The target was a bacterial DUF3303 domain-containing protein: MLFVAEYDLRWEDVDNAIAKRLEWSEHMPEGFRFIGEYIWPDHEPAFRGVAIFEADSVEAVNSFVLHYGSTLRMRVHPASDVLSAIASTTGQRVPSKPMHTRRSQKRKKPSS

The starting design was a 64-residue minibinder: SVYIEEGRRMIIAVLGAMIRAAAKGEVSKETVRKLALELIENNADLFSEEEVEELQKLARESLS

The two are predicted to dock like this:
Amino acid sequence: MLFVAEYDLRWEDVDNAIAKRLEWSEHMPEGFRFIGEYIWPDHEPAFRGVAIFEADSVEAVNSFVLHYGSTLRMRVHPASDVLSAIASTTGQRVPSKPMHTRRSQKRKKPSS
Amino acid sequence: SVYIEEGRRMIIAVLGAMIRAAAKGEVSKETVRKLALELIENNADLFSEEEVEELQKLARESLS
């Protein structure tokens, strides 16, 4: 099952949060797999981040959240791939024509 | 640009934190070295070729 965790990280917490993430690499439970992890700079807080992962059980999700404890305030949500979610709702594929068309090339003309 | 400078600062801060965690013995140096080199490689666009080589040398020497 797919999940998204989102979190904020202040400068004073960087060392502790990084250490926790490294420990997780050594103790990651069976049935937990990262899909992607992304952080970006922000003025307040210092960093924001998301982890996209698969987990086979509630226990795996809870172990991830509890691993950080108070070091990160983590919010975890169940997630779906957008195209898979659309397909499940309709029983059919998403429309055959992509929305990002050749029209974007036409805006090269300068307005000045 | 502001985005590039903020990204460089973030990567340097994370790398420093990784090295310090390994120095405390809380995580194996081998694990941290692999992840630090991966971090540098994945963010190489934020740095010059010379800077990347210096960061990689730092990681290898600090986490040996």

The site ran along a helical face of the target, with hydrophobic Trp11, Ile18, Ala19 and Leu22 among polar Asp15, Arg21, Glu23, Ser25 and Glu26. Beside it lay a strand patch of Ile39, Trp40, Pro41 and Phe47. All structures and binding outcomes here were computed, and none was measured.

The binder's first helix set Met10 on the strand patch and Val14, Ala17 and Met18 around target Ile18. A loop carrying Val27 and Ser28 passed target Glu26, and the second helix laid Val32 and Leu35 against target Leu22. Each design was made from the running best, initially this one.

Changing methionine 18 to isoleucine and valine 32 to alanine in the binder was expected to lower affinity for the target. Both original side chains touched target Leu22, and the variant could not be placed reliably. Leu22 may have been left poorly covered, though neither substitution could be blamed alone.

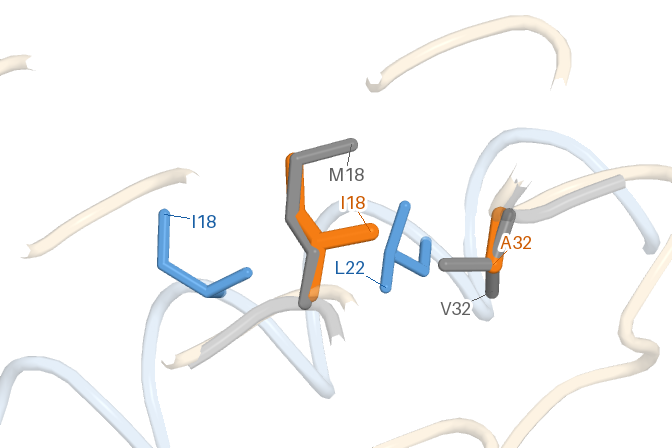
Methionine 18 to isoleucine and valine 32 to alanine near target Ile18 and Leu22, with old side chains gray, new ones orange and target residues blue. Here and below, any dashes link polar atoms that lie close in one sampled model; the text counts only contacts that most of the models share.

With alanine 17 to leucine and methionine 18 to phenylalanine, predicted affinity sank far below the running best. The methyl of binder Ala17 had sat against target Asp15 and Ile18, with Met18 alongside. No dependable complex emerged, and I suspect the added bulk held the helices apart.

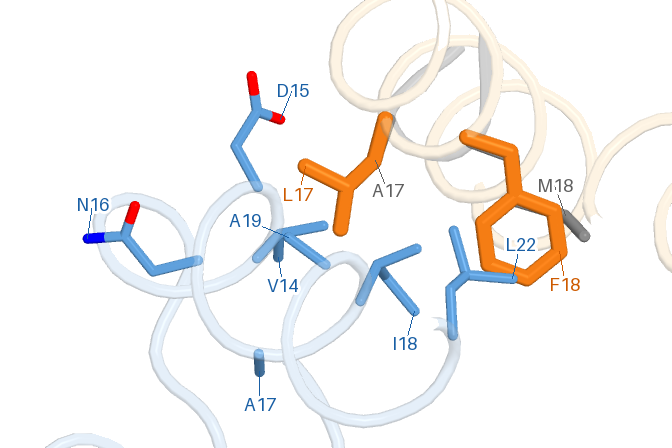
Alanine 17 to leucine and methionine 18 to phenylalanine, overlaid on the earlier pose near target Asp15, Ile18 and Leu22.

The design with alanine 17 to leucine and serine 28 to glutamine was predicted to lose much of its affinity. Binder Ser28 had hydrogen-bonded to target Glu26 through both backbone and side chain. With the new arrangement uncertain, either disturbing those bonds or crowding position 17 could explain the loss.

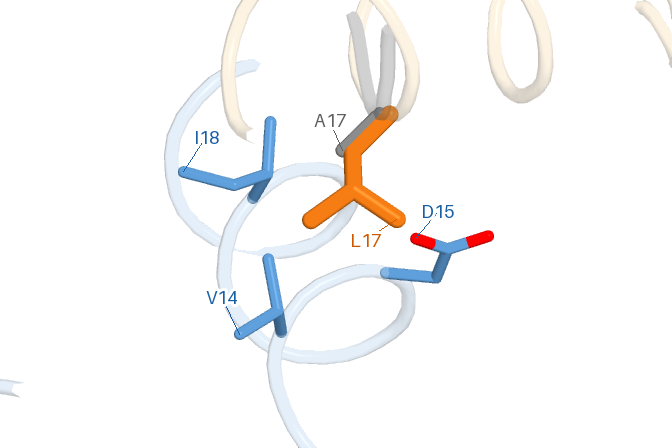
Alanine 17 to leucine, overlaid on the earlier pose near target Val14, Asp15 and Ile18.

Changing alanine 17 to tyrosine and methionine 18 to leucine was expected to lower affinity sharply, and gave no convincing binding mode. Leucine kept the hydrophobic character that had suited target Ile18 and Leu22, so the ring replacing a close-packed methyl seemed the likelier cause.

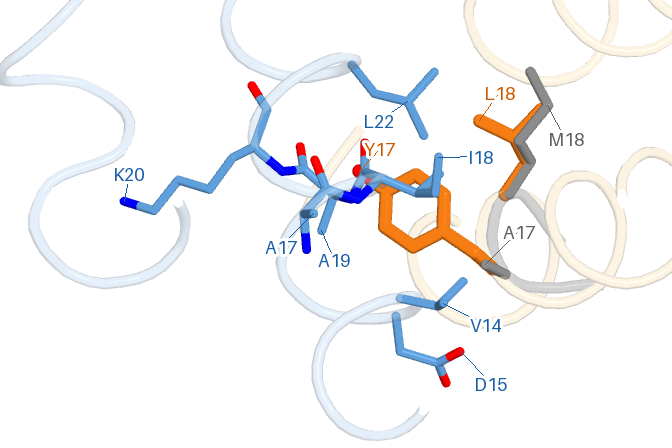
Alanine 17 to tyrosine and methionine 18 to leucine, overlaid on the earlier pose near target Asp15, Ile18 and Leu22.

For methionine 10 to phenylalanine with serine 28 to tyrosine, computed affinity fell below the running best. Binder Met10 had fitted against target Ile39, Trp40, Pro41 and Phe47. A rigid ring may follow that surface less well, and tyrosine could hardly put its hydroxyl where serine had, but the model was too uncertain to confirm either idea.

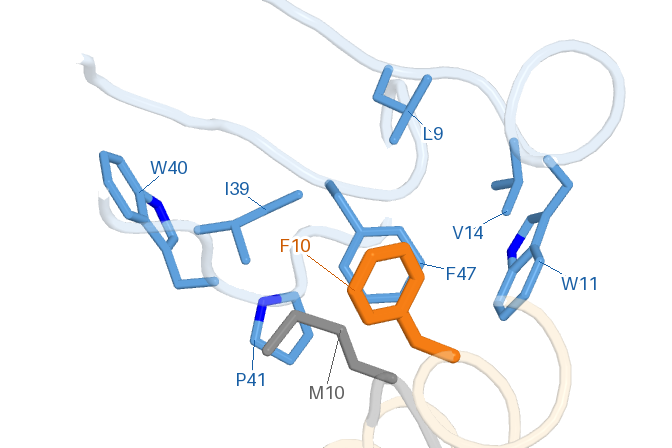
Methionine 10 to phenylalanine beside target Ile39, Trp40, Pro41 and Phe47.

The design with arginine 9 to leucine and methionine 10 to tyrosine was predicted to lose affinity heavily, and its position on the target was unresolved. Binder Arg9 had only grazed target Trp11, which pointed tentatively to the bulky, polar-tipped tyrosine as a poor match for the strand patch.

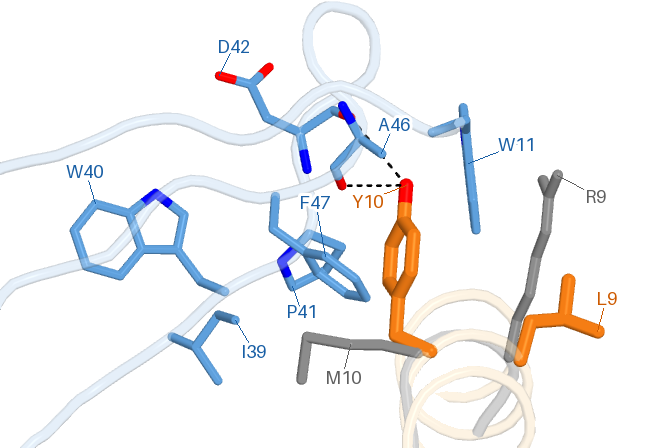
Arginine 9 to leucine and methionine 10 to tyrosine near target Trp11, Trp40, Pro41 and Phe47.

Changing arginine 9 to methionine and methionine 10 to aspartate was expected to reduce affinity greatly. No new contacts could be trusted, but aspartate would bring a short, charged side chain to the hydrophobic patch Met10 had covered, where shedding its water would be costly.

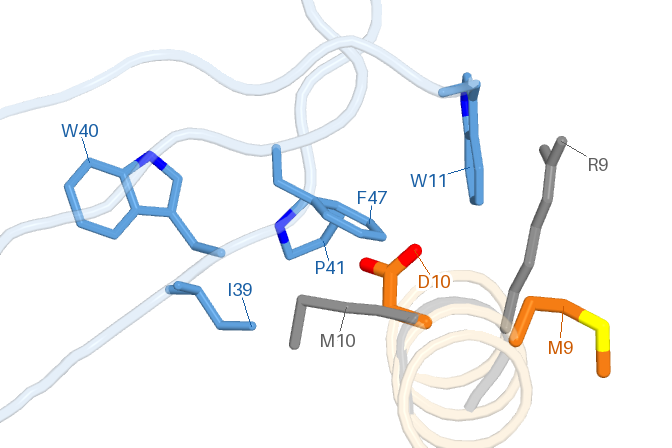
Arginine 9 to methionine and methionine 10 to aspartate, overlaid on the earlier pose near target Trp11, Ile39 and Phe47.

With methionine 10 to alanine and methionine 18 to glutamate, modelled affinity dropped far below the running best, with no settled placement. Two hydrophobic contacts were probably weakened together: alanine offered little to the strand patch, and glutamate put a charge opposite target Ile18 and Leu22.

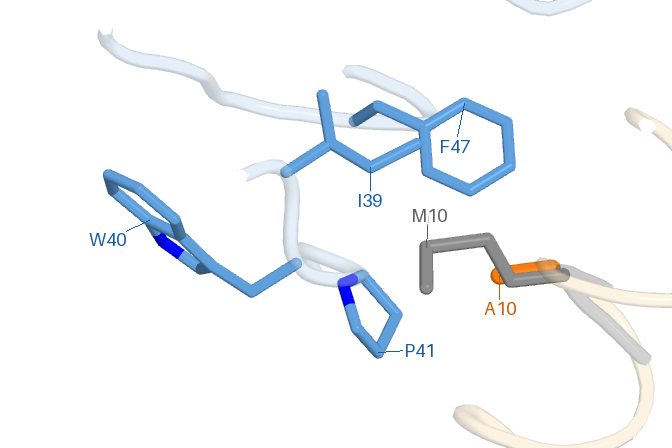
Methionine 10 to alanine beside target Ile39, Trp40, Pro41 and Phe47.

The design with methionine 18 to tryptophan and serine 28 to asparagine was predicted to suffer a large loss of affinity. Its geometry remained doubtful. The indole may have overfilled methionine's place on target Ile18 and Leu22, while asparagine may have upset the hydrogen bonding to target Glu26.

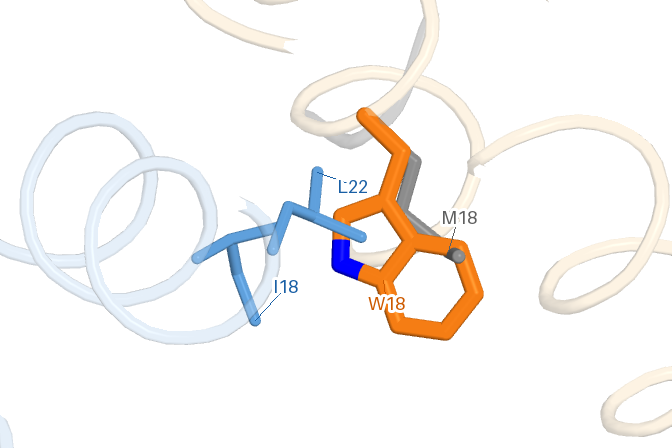
Methionine 18 to tryptophan, overlaid on the earlier pose near target Ile18 and Leu22.

Changing methionine 10 to aspartate and methionine 18 to valine was expected to weaken binding severely, and yielded no credible complex. Charge again faced the strand patch, and valine, shorter and less comfortable in a helix, presumably lacked methionine's reach across target Ile18 and Leu22.

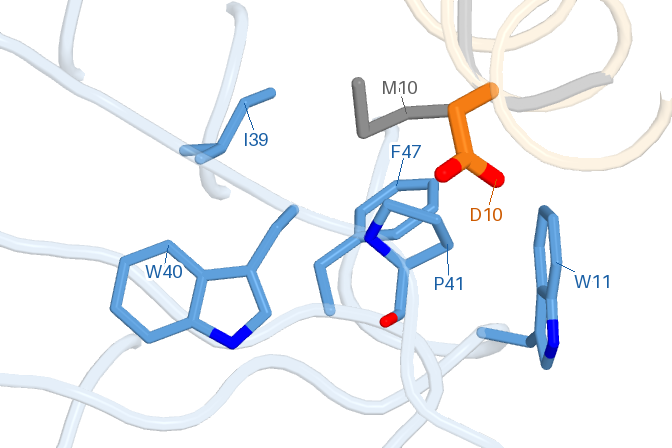
Methionine 10 to aspartate, overlaid on the earlier pose near target Ile39, Trp40, Pro41 and Phe47.

For valine 14 to methionine with methionine 18 to isoleucine, predicted affinity sank far beneath the running best. Both original residues had leaned on target Ile18, and the variant found no clear seat. Since both replacements were hydrophobic, side-chain shape seemed to matter here too.

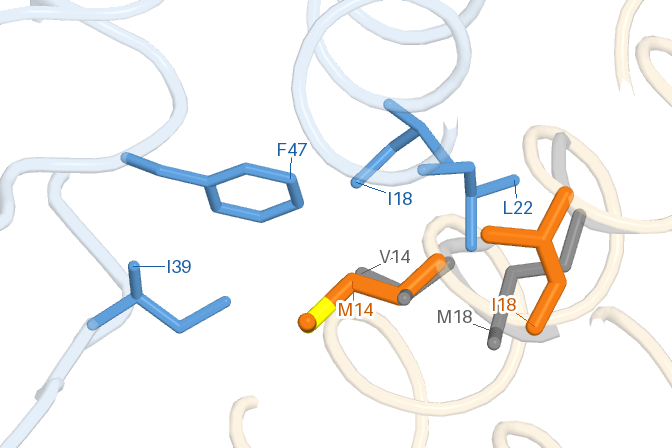
Valine 14 to methionine and methionine 18 to isoleucine, overlaid on the earlier pose near target Ile18, Leu22, Ile39 and Phe47.

The design with glutamate 6 to aspartate and alanine 17 to isoleucine was computed to lose a great deal of affinity. Binder Glu6 had rested on target Pro41, which aspartate might not reach, and branched isoleucine probably crowded target Asp15 and Ile18. There was no reliable structure to distinguish these effects.

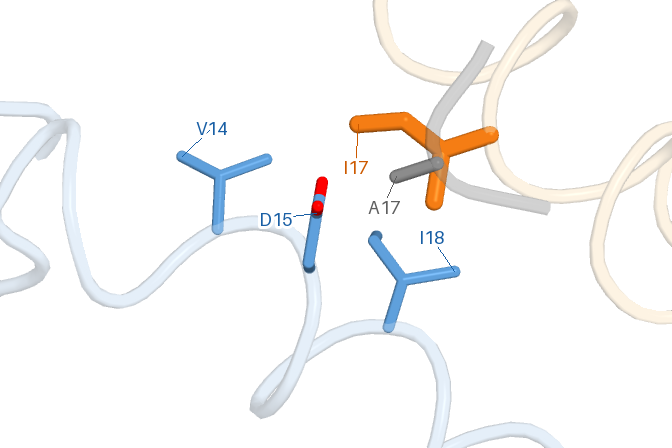
Alanine 17 to isoleucine beside target Val14, Asp15 and Ile18.

Changing alanine 17 to leucine and arginine 20 to isoleucine was expected to lower affinity steeply, and left the interface undefined. Besides enlarging position 17, it removed the charge with which binder Arg20 had formed a salt bridge to target Asp15. Both could have contributed.

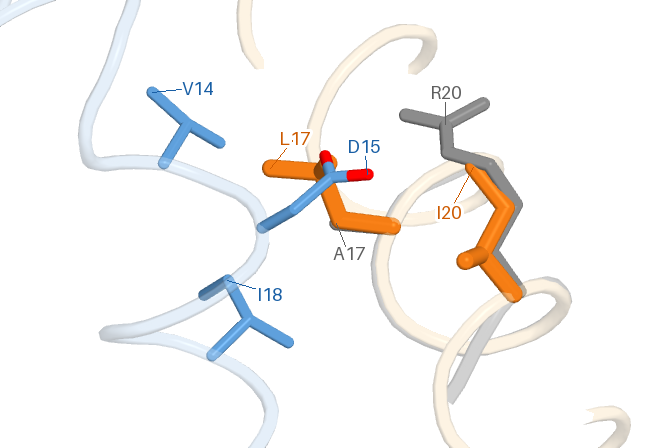
Alanine 17 to leucine and arginine 20 to isoleucine, overlaid on the earlier pose near target Val14, Asp15 and Ile18.

With glutamate 6 to isoleucine and methionine 18 to histidine, modelled affinity fell below the running best. What replaced the old contacts with target Pro41, Ile18 and Leu22 was unclear, but a polar imidazole was plausibly a poorer partner than methionine for the latter two.

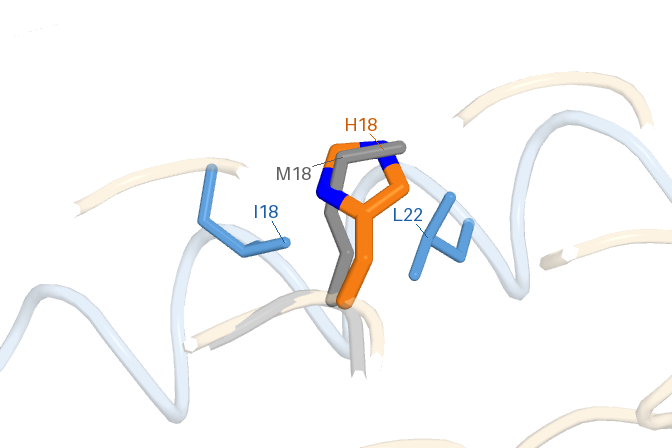
Methionine 18 to histidine beside target Ile18 and Leu22.

The design with valine 14 to tyrosine and serine 28 to arginine was predicted to lose much of its affinity. Tyrosine may have been too large for valine's place against target Ile18. Without a trustworthy complex, I could not tell how arginine met target Glu26. The starting design remained the running best.

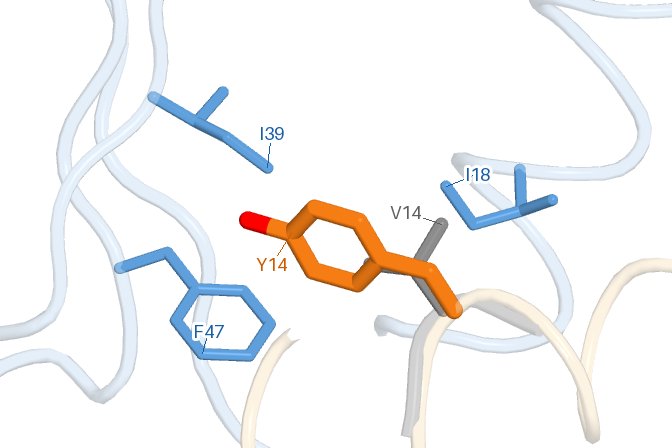
Valine 14 to tyrosine, overlaid on the earlier pose near target Ile18, Ile39 and Phe47.

Changing valine 14 to isoleucine and glutamate 26 to asparagine in the binder was expected to raise affinity. Ile14 kept the contact with target Ile18 and also reached Ile39, linking the helical face to the strand patch. Binder residue 26 only brushed target Ala19 and Glu23 before and after, though removing its charge may have eased repulsion from Glu23. Either substitution could have helped, and both were carried forward.

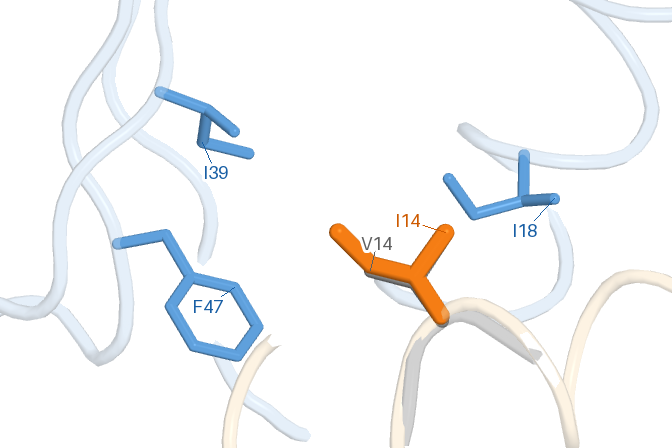
Valine 14 to isoleucine beside target Ile18, Ile39 and Phe47.

For valine 27 to tyrosine with glutamate 41 to phenylalanine, predicted affinity dropped below the new running best. Tyr27 kept valine's contacts with target Leu22 and Glu23 and hydrogen-bonded to the backbone of Ala19, but no longer touched Glu26. Binder Phe41 met target Lys108, where glutamate had lacked a steady partner, and binder Arg9 settled on target Trp11. However, binder Met18 left target Leu22, and binder Ser28 and Thr31 each lost hydrogen bonding to target Glu26. Those losses apparently outweighed the gains, and the pair was not kept.

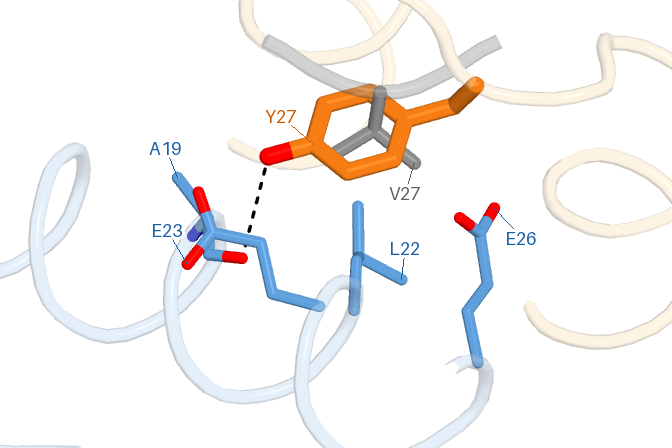
Valine 27 to tyrosine beside target Ala19, Leu22, Glu23 and Glu26.

The design with serine 28 to arginine and leucine 35 to methionine was predicted to gain affinity. Arg28 retained the backbone hydrogen bond to target Glu26 and replaced serine's side-chain bond with packing and a salt bridge. Met35 lay against target Leu22, as leucine had. The charge pair was an attractive explanation, though not isolated, and the result suggested that Tyr14 had been the trouble in the earlier Arg28 design. This became the running best.

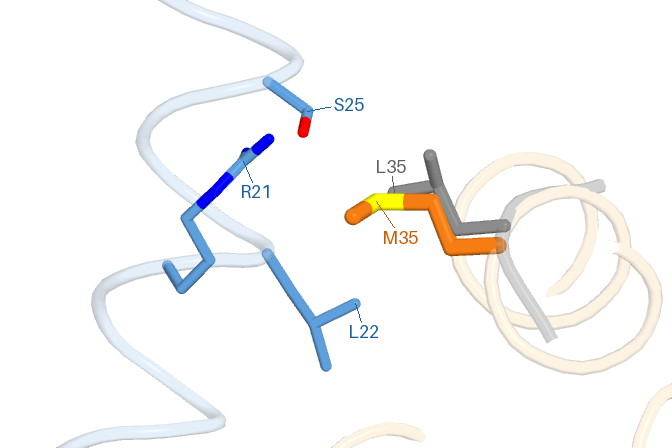
Leucine 35 to methionine beside target Arg21, Leu22 and Ser25.

Changing valine 32 to alanine and methionine 35 to glutamate was expected to raise affinity further. Glu35 still lay against target Leu22, while its carboxylate formed a salt bridge with target Arg21 and a hydrogen bond with Ser25. Ala32 gave up most of valine's contact with Leu22, and binder Asn26 now rested on target Ala19. The new polar bonds probably drove the gain, although Ala32, seen earlier in a losing pair, was never tested alone. Both substitutions were kept.

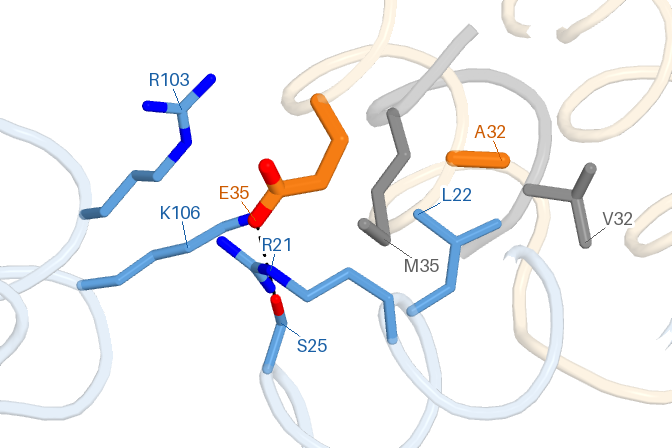
Valine 32 to alanine and methionine 35 to glutamate near target Arg21, Leu22 and Ser25.

That design, carrying Ile14, Asn26, Arg28, Ala32 and Glu35, was the best overall, with a confidently modelled interface and predicted binding far better than the start: SVYIEEGRRMIIAILGAMIRAAAKGNVRKETARKEALELIENNADLFSEEEVEELQKLARESLS

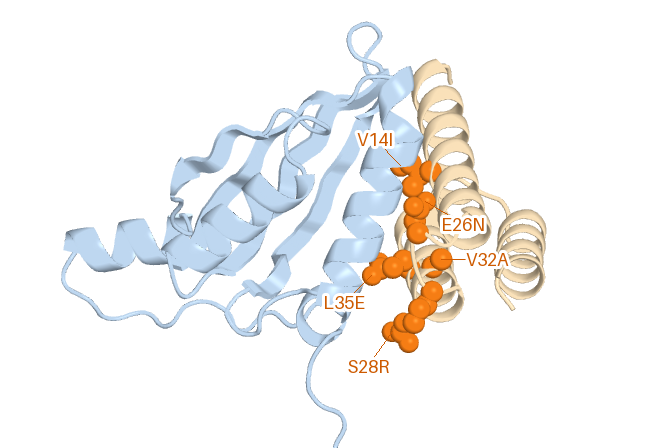
The final complex, with the target pale blue, the binder pale orange and side chains that differ from the start as orange spheres.

Because substitutions came in pairs, the preferences at single positions were inferences. At the center, the predictions favored closely fitted hydrophobic residues on the binder: flexible Met10 on the strand patch, Ile14 between target Ile18 and Ile39, small Ala17 against target Asp15 and Ile18, and Met18 across target Ile18 and Leu22. Around these they favored complementary polar groups, with binder Arg20 facing target Asp15, binder Arg28 and Thr31 holding target Glu26, and binder Glu35 meeting target Arg21 and Ser25. They disfavored every design that enlarged Ala17 or replaced Met10 or Met18, as well as those with methionine or tyrosine at position 14 or tyrosine at position 27, where new contacts came at the expense of established ones with target Leu22 and Glu26.